Engineer: A phenylalanine sits among the strands of this site on the target, a DUF2604 domain-containing protein from Nitrososphaeria.

The target sequence is: MSSQSSNQDTRGNTPRFQVIFVIQGREFPVTVNANQAIRGAVQQALHDSGNQGSADGWQLRTEDGHLLDLQQSFESQGITSTVKLFLSKGAGRGG

The starting minibinder is: QQQQQQQSEIEEVRFLLDMLYYKLRKSPGSNVSILEQFYELFFQSEGGAALTEEELKKLKKLEKQNKKYKKLFKKLIKKIKKLRKSQ

Predicted starting complex, target first:
Amino acid sequence: MSSQSSNQDTRGNTPRFQVIFVIQGREFPVTVNANQAIRGAVQQALHDSGNQGSADGWQLRTEDGHLLDLQQSFESQGITSTVKLFLSKGAGRGG
Amino acid sequence: QQQQQQQSEIEEVRFLLDMLYYKLRKSPGSNVSILEQFYELFFQSEGGAALTEEELKKLKKLEKQNKKYKKLFKKLIKKIKKLRKSQ
């Protein structure tokens, strides 16, 4: 009796965690998966803060100042659990 | 290349100001008005071109009042001084 082997690629729950984006001194939490691209979460945080436009004019840093690549996933940048990240507007590139 | 390095320093100054503002805003009794003034200078001017010795003295006074964050203040002041030299 063949059982219905699922071809689903989802292998259980991907851990979700909260990234707290600090924008202009205010906190904006976003729940993320470690394997998602950072850019999507940044765009959500910017929207929540009332900033319009794309993430392209912004820079994201860890508390110790390491610049993150928004096109990479959280896990590829070493971010797999709750953390505060700092968004700041980039000089002369925001237009 | 000099303009791109100056832009990178401006971006790092913005980051340090935003972090210090966030941290000091959470601390009771902290006077953050100097950070707000610097924050406006660097966001409005896109280059922070009009910094004076008087403004730096105010920032150093805030550093002395908040020794918990001394390393962050020293890094910020160092980068501001570097920007002043490049102008």
């Amino acid at each position: 009796m063949s059982s219905q082997s699922s071809n689903q690629d989802t292998r259980g729950n991907t851990p979700r965690f909260q990234v707290i984006f600090v924008i202009q001194g205010r906190e904006f939490p976003v729940t993320v998966n470690a394997n998602q691209a950072i850019r999507g979460a940044v765009q959500q945080a910017l929207h929540d803060s009332g900033n319009q436009g794309s993430a392209d004019g912004w820079q994201l840093r860890t508390e110790d100042g390491h610049l993150l690549d928004l096109q990479q996933s959280f896990e590829s940048q070493g971010i797999t659990s709750t953390v505060k990240l700092f968004l700041s507007k980039g000089a002369g590139r925001g237009g | 290349q000099q303009q791109q390095q100056q832009q990178s320093e401006i971006e790092e100054v913005r980051f340090l100001l935003d972090m210090l503002y966030y941290k000091l805003r959470k601390s009771p009794g902290s006077n953050v008005s100097i950070l707000e003034q610097f924050y406006e200078l660097f966001f409005q001017s896109e280059g922070g071109a009009a910094l004076t010795e008087e403004e730096l003295k105010k920032l150093k006074k805030l550093e002395k009042q908040n020794k918990k964050y001394k390393k962050l203040f020293k890094k910020l002041i160092k980068k501001i001084k570097k920007l002043r030299k490049s102008q």

How do they meet?

Analyst: That phenylalanine is target F86, and F15, M19 and Y22 of the binder's first helix lie against it. All structures and binding effects here are model predictions, so experiments could show something different.

Engineer: What does Y21L do in the binder's first helix?

Analyst: It makes a better predicted binder and becomes the baseline. The tyrosine rests on target G25, whereas leucine only grazes Q24 and G25. Binder D18 now meets target V22, and binder R25 hydrogen-bonds to the target's Q24 backbone, so a smaller side chain may let its neighbours settle closer.

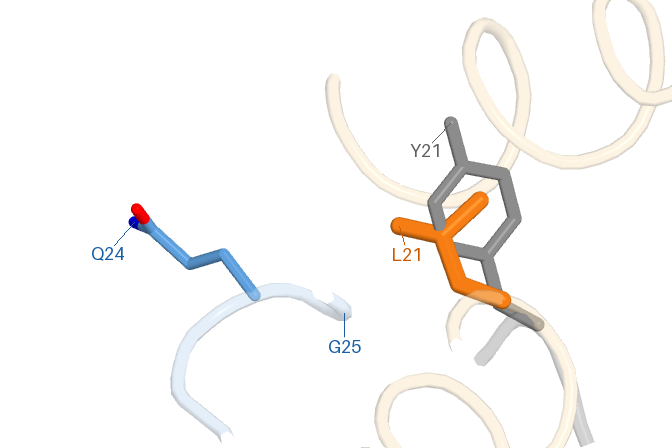
Y21L beside target Q24 and G25, with the old side chain gray, the new one orange and the target's residues blue. In every panel, a dashed line is a polar contact in that particular model; a bond that most other predictions lack is treated as absent in the text.

Engineer: And E11A, in the same helix?

Analyst: That variant is a poorer predicted binder. Glutamate lies along target Q59, G90 and A91, hydrogen-bonding to Q59 and the A91 backbone. Alanine's short, nonpolar side chain cannot replace those bonds, and binder D18 also loses target V22.

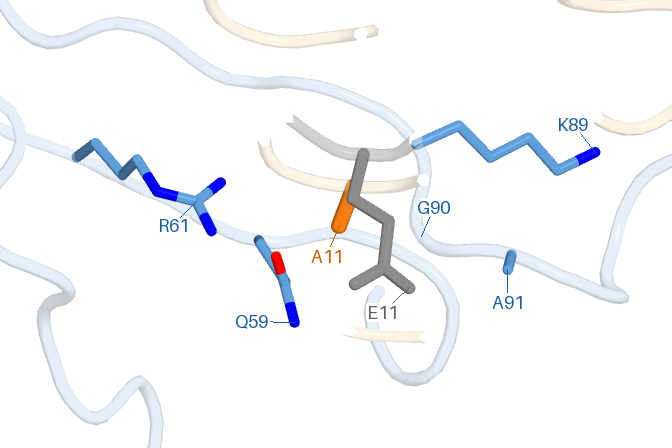
E11A with target Q59, R61, G90 and A91.

Engineer: How about Q7R, L21H and E36Y together?

Analyst: They give a far poorer predicted binder. Position 7 still touches target A91, 21 still grazes target Q24 and G25, and 36, in the second helix, has no lasting contact either way. The contacts that binder D18 and R25 gained with L21 disappear, though no single change can be blamed.

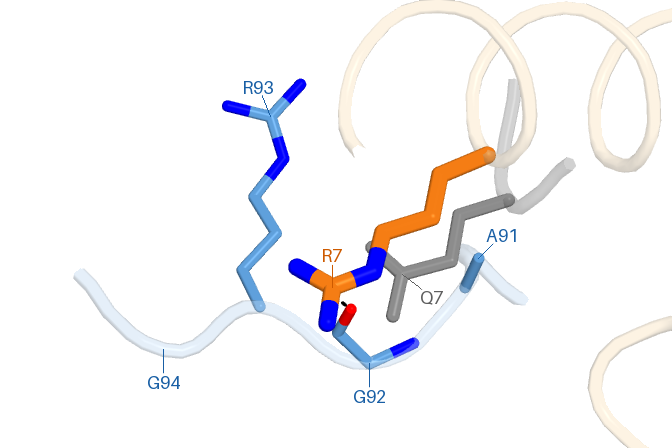
Q7R near target A91, G92 and R93.

Engineer: What comes of E12T, F15D and F43L?

Analyst: A far poorer predicted binder, with no reliable placement on the target. In the baseline, E12 brushes target R61, F15 covers target R61, G65 and F86, and second-helix F43 meets target K89. Burying a charge in place of the F15 ring could be costly, but this variant doesn't isolate that.

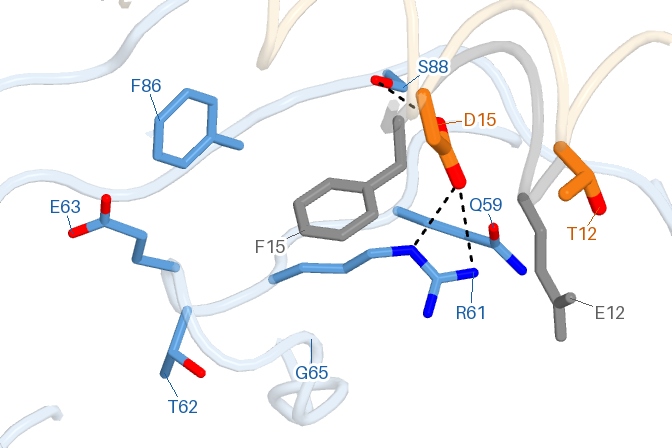
F15D and E12T with target R61, G65 and F86.

Engineer: Does Q4D, near the binder's amino terminus, matter?

Analyst: Predicted binding is about the same, so the baseline stays. Neither side chain keeps hold of the target.

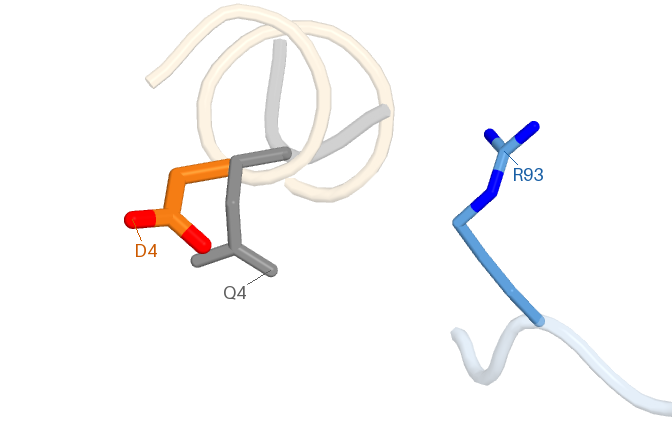
Q4D near target R93.

Engineer: What about D18N, midway along the first helix?

Analyst: This is a better predicted binder and the new baseline. Aspartate hydrogen-bonds to the target backbone at Q24 and G25. Asparagine keeps those bonds, adds the V22 and L87 backbone, and nestles against V22 and I23, while binder L21 settles onto target Q24. An amide donates hydrogen bonds as well as accepting them, which probably suits exposed backbone better than a carboxylate that only accepts.

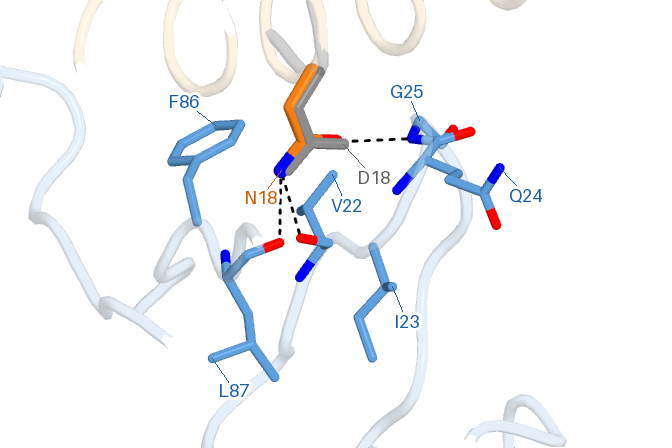
D18N among target V22, I23, Q24, G25 and L87.

Engineer: How do R14L, M19L and K57R fare?

Analyst: They yield a comparable predicted binder and are not kept. Leucine at 14 gives up arginine's hydrogen bonds to the target's K89 and G90 backbone. Position 19 still touches target E63 and F86, and 57, in the third helix, stays off the interface. Binder I10 loses target A91, while binder R25 gains target G25. Losses and gains may cancel.

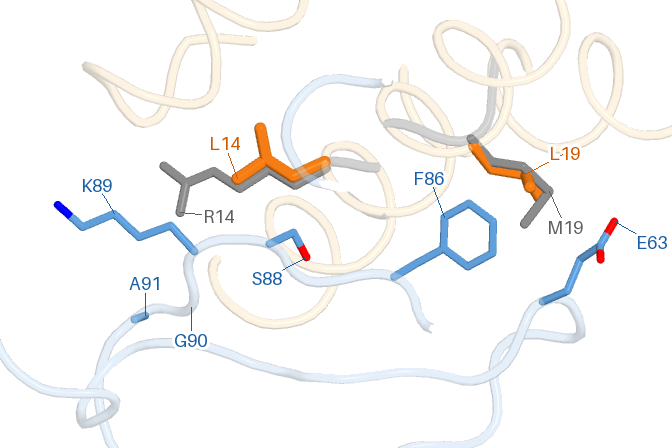
R14L and M19L with target E63, F86, K89 and G90.

Engineer: And L51I, in a binder loop?

Analyst: Predicted binding holds level, and L51 stays. Neither isomer has a stable contact with the target.

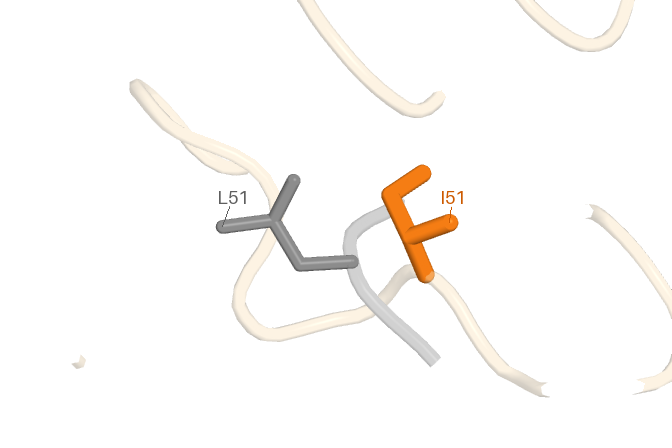
L51I, with no target residue close enough to draw.

Engineer: What happens with N18Y?

Analyst: The variant is a far poorer predicted binder, and its position on the target becomes uncertain. Asparagine fits against the target backbone at V22, Q24, G25 and L87. Tyrosine is probably too bulky for that space and cannot reproduce the amide's bonding pattern.

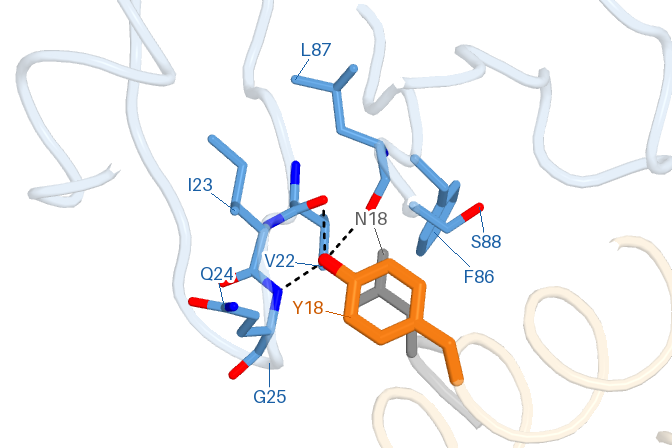
N18Y with target V22, Q24, G25 and L87.

Engineer: And F15K?

Analyst: It too makes a far poorer predicted binder. Lysine keeps target R61 but loses G65 and F86. A flexible, charged chain likely substitutes badly for a flat hydrophobic ring, especially beside a positive arginine.

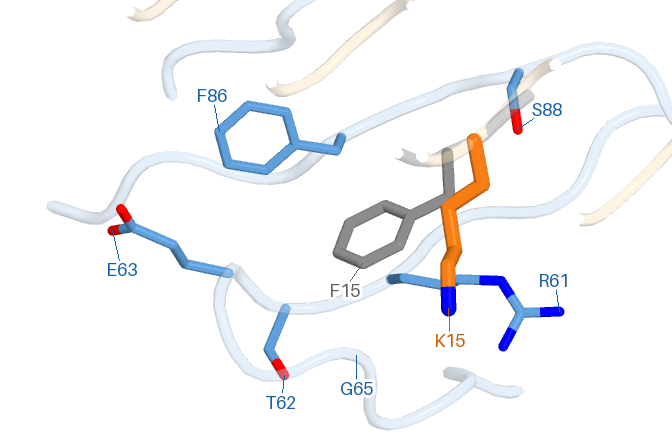
F15K beside target R61, G65 and F86.

Engineer: How does M19P compare?

Analyst: It is a poorer predicted binder. Proline retains target F86 but loses methionine's contact with E63, and a new salt bridge from binder E12 to target R61 doesn't compensate. Lacking a backbone amide hydrogen, proline may also distort the helix.

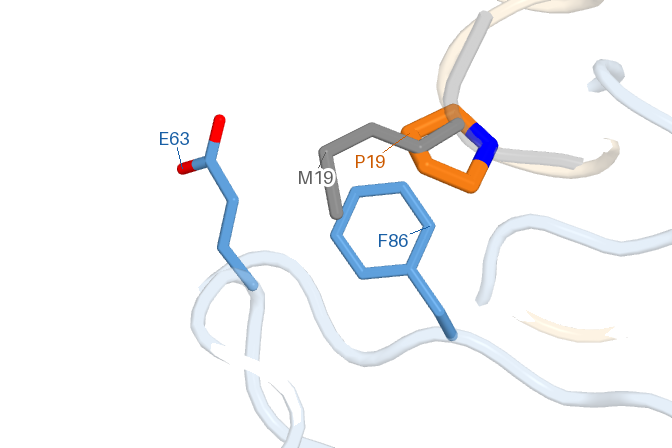
M19P with target E63 and F86.

Engineer: What does F15W give?

Analyst: A similar predicted binder, so F15 stays. Tryptophan keeps target R61 and G65, trades F86 for D64, and hydrogen-bonds to the T62 backbone, while binder L21 loses target Q24. Set beside lysine's result, this suggests that an aromatic face is what counts here.

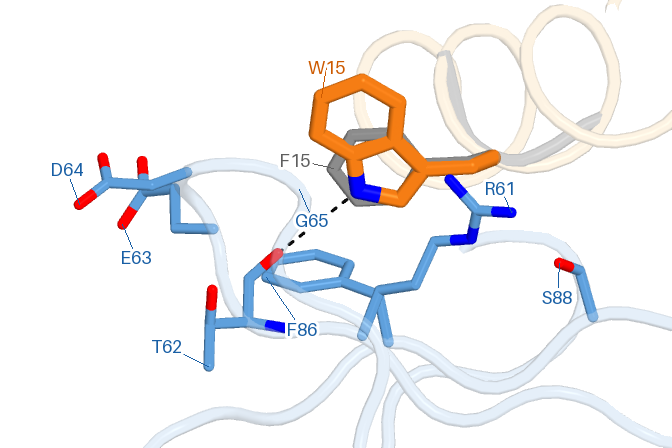
F15W among target R61, T62, D64, G65 and F86.

Engineer: What about Q6I, M19L and G48Q?

Analyst: Together they make a better predicted binder, and all three enter the baseline. The contacts don't explain why. Leucine touches target E63 and F86 as methionine does, and neither helix position 6 nor loop position 48 engages the target. M19L also appears in an earlier neutral combination, but never alone.

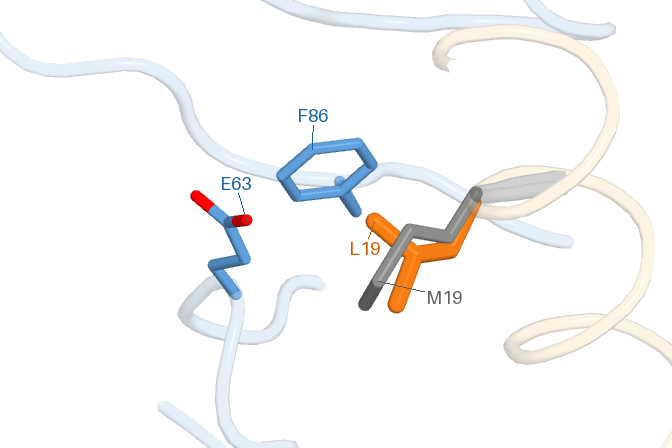
M19L beside target E63 and F86.

Engineer: And F15L, L19F and R25K?

Analyst: The result is a far poorer predicted binder with no dependable bound arrangement. In the baseline, F15 and L19 share target F86, while R25 bonds to the target's Q24 backbone and leans on G25 and R26. Swapping the ring and the leucine may spoil the fit, but losing arginine could matter too.

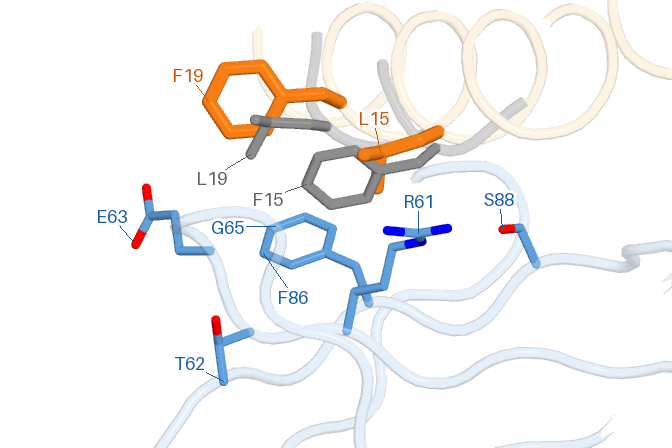
F15L and L19F with target R61, E63, G65 and F86.

Engineer: Does N31D, in a binder loop, do anything?

Analyst: Predicted binding hardly moves, and the change is dropped. Amide and acid alike lack a persistent target contact.

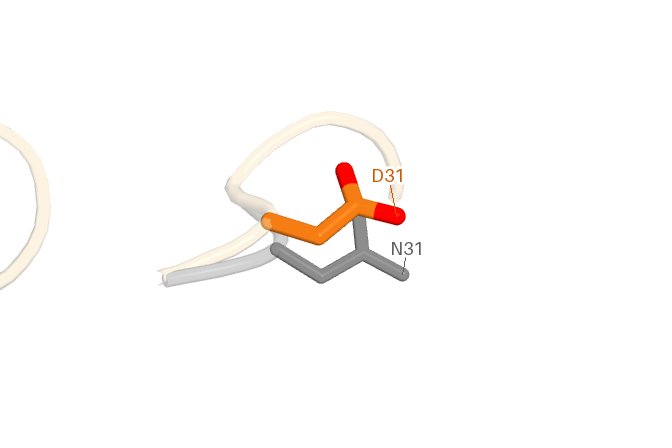
N31D, with no target residue near enough to show.

Engineer: How about Q7I, F43M and G47S?

Analyst: That is a roughly equal predicted binder, leaving the baseline in place. Position 7 adds target G92 to its A91 contact, 43 keeps target K89 but loses W58, and loop position 47 stays uninvolved.

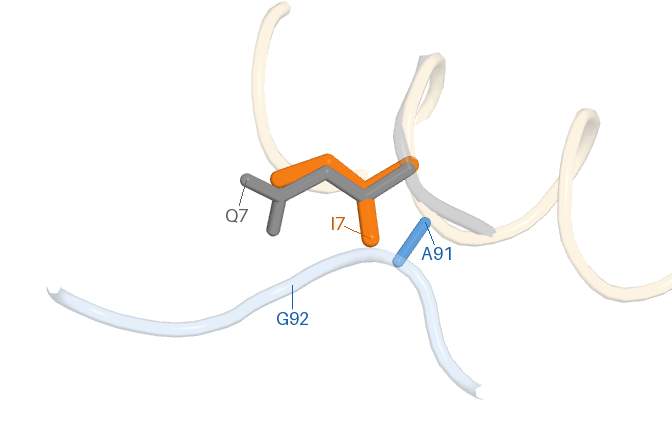
Q7I beside target A91 and G92.

Engineer: And F43M alone?

Analyst: Again predicted binding is about the same, and F43 stays. Methionine holds target K89 without W58, so the ring's contact with W58 seems dispensable.

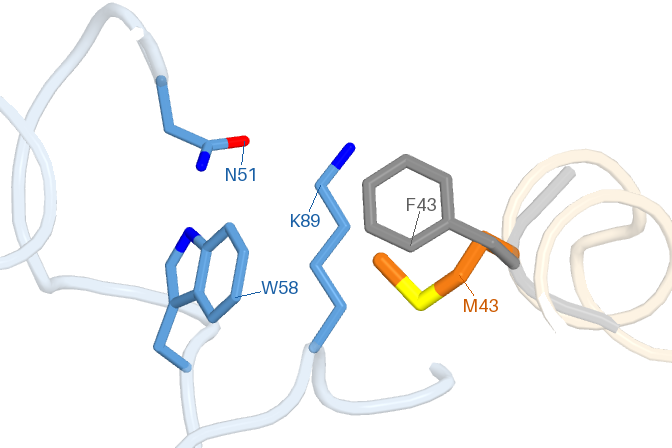
F43M with target N51, W58 and K89.

Engineer: Which design comes out best?

Analyst: The one carrying Q6I, D18N, M19L, Y21L and G48Q. It is a far better predicted binder than the start, with a confidently modelled interface.

Its sequence is: QQQQQIQSEIEEVRFLLNLLLYKLRKSPGSNVSILEQFYELFFQSEGQAALTEEELKKLKKLEKQNKKYKKLFKKLIKKIKKLRKSQ

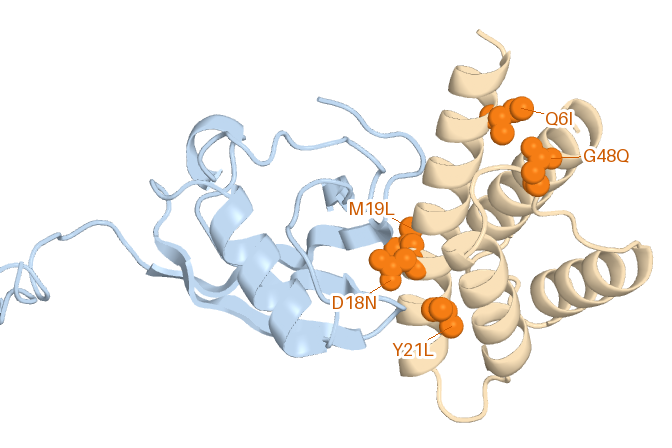
The final complex, with the target pale blue, the binder pale orange and side chains that differ from the start as orange spheres.

Engineer: So what does this target want from a binder?

Analyst: The predictions favor a helix that combines hydrophobic cover around target F86 with hydrogen bonds to the target's backbone. On the binder, that means asparagine at 18 for the backbone around target Q24 and L87, an aromatic ring at 15, leucine or methionine at 19, leucine over tyrosine at 21, and glutamate at 11 to reach target Q59 and A91.

Binder Y22 also covers target V22, K84 and F86, and binder K23 and K26 form salt bridges with target E63 and E27 respectively, though no variant tests them. Binder position 43 accepts phenylalanine or methionine. The predictions argue against a bulky ring at 18, a charged side chain at 15, proline at 19, and trimming 11 to alanine.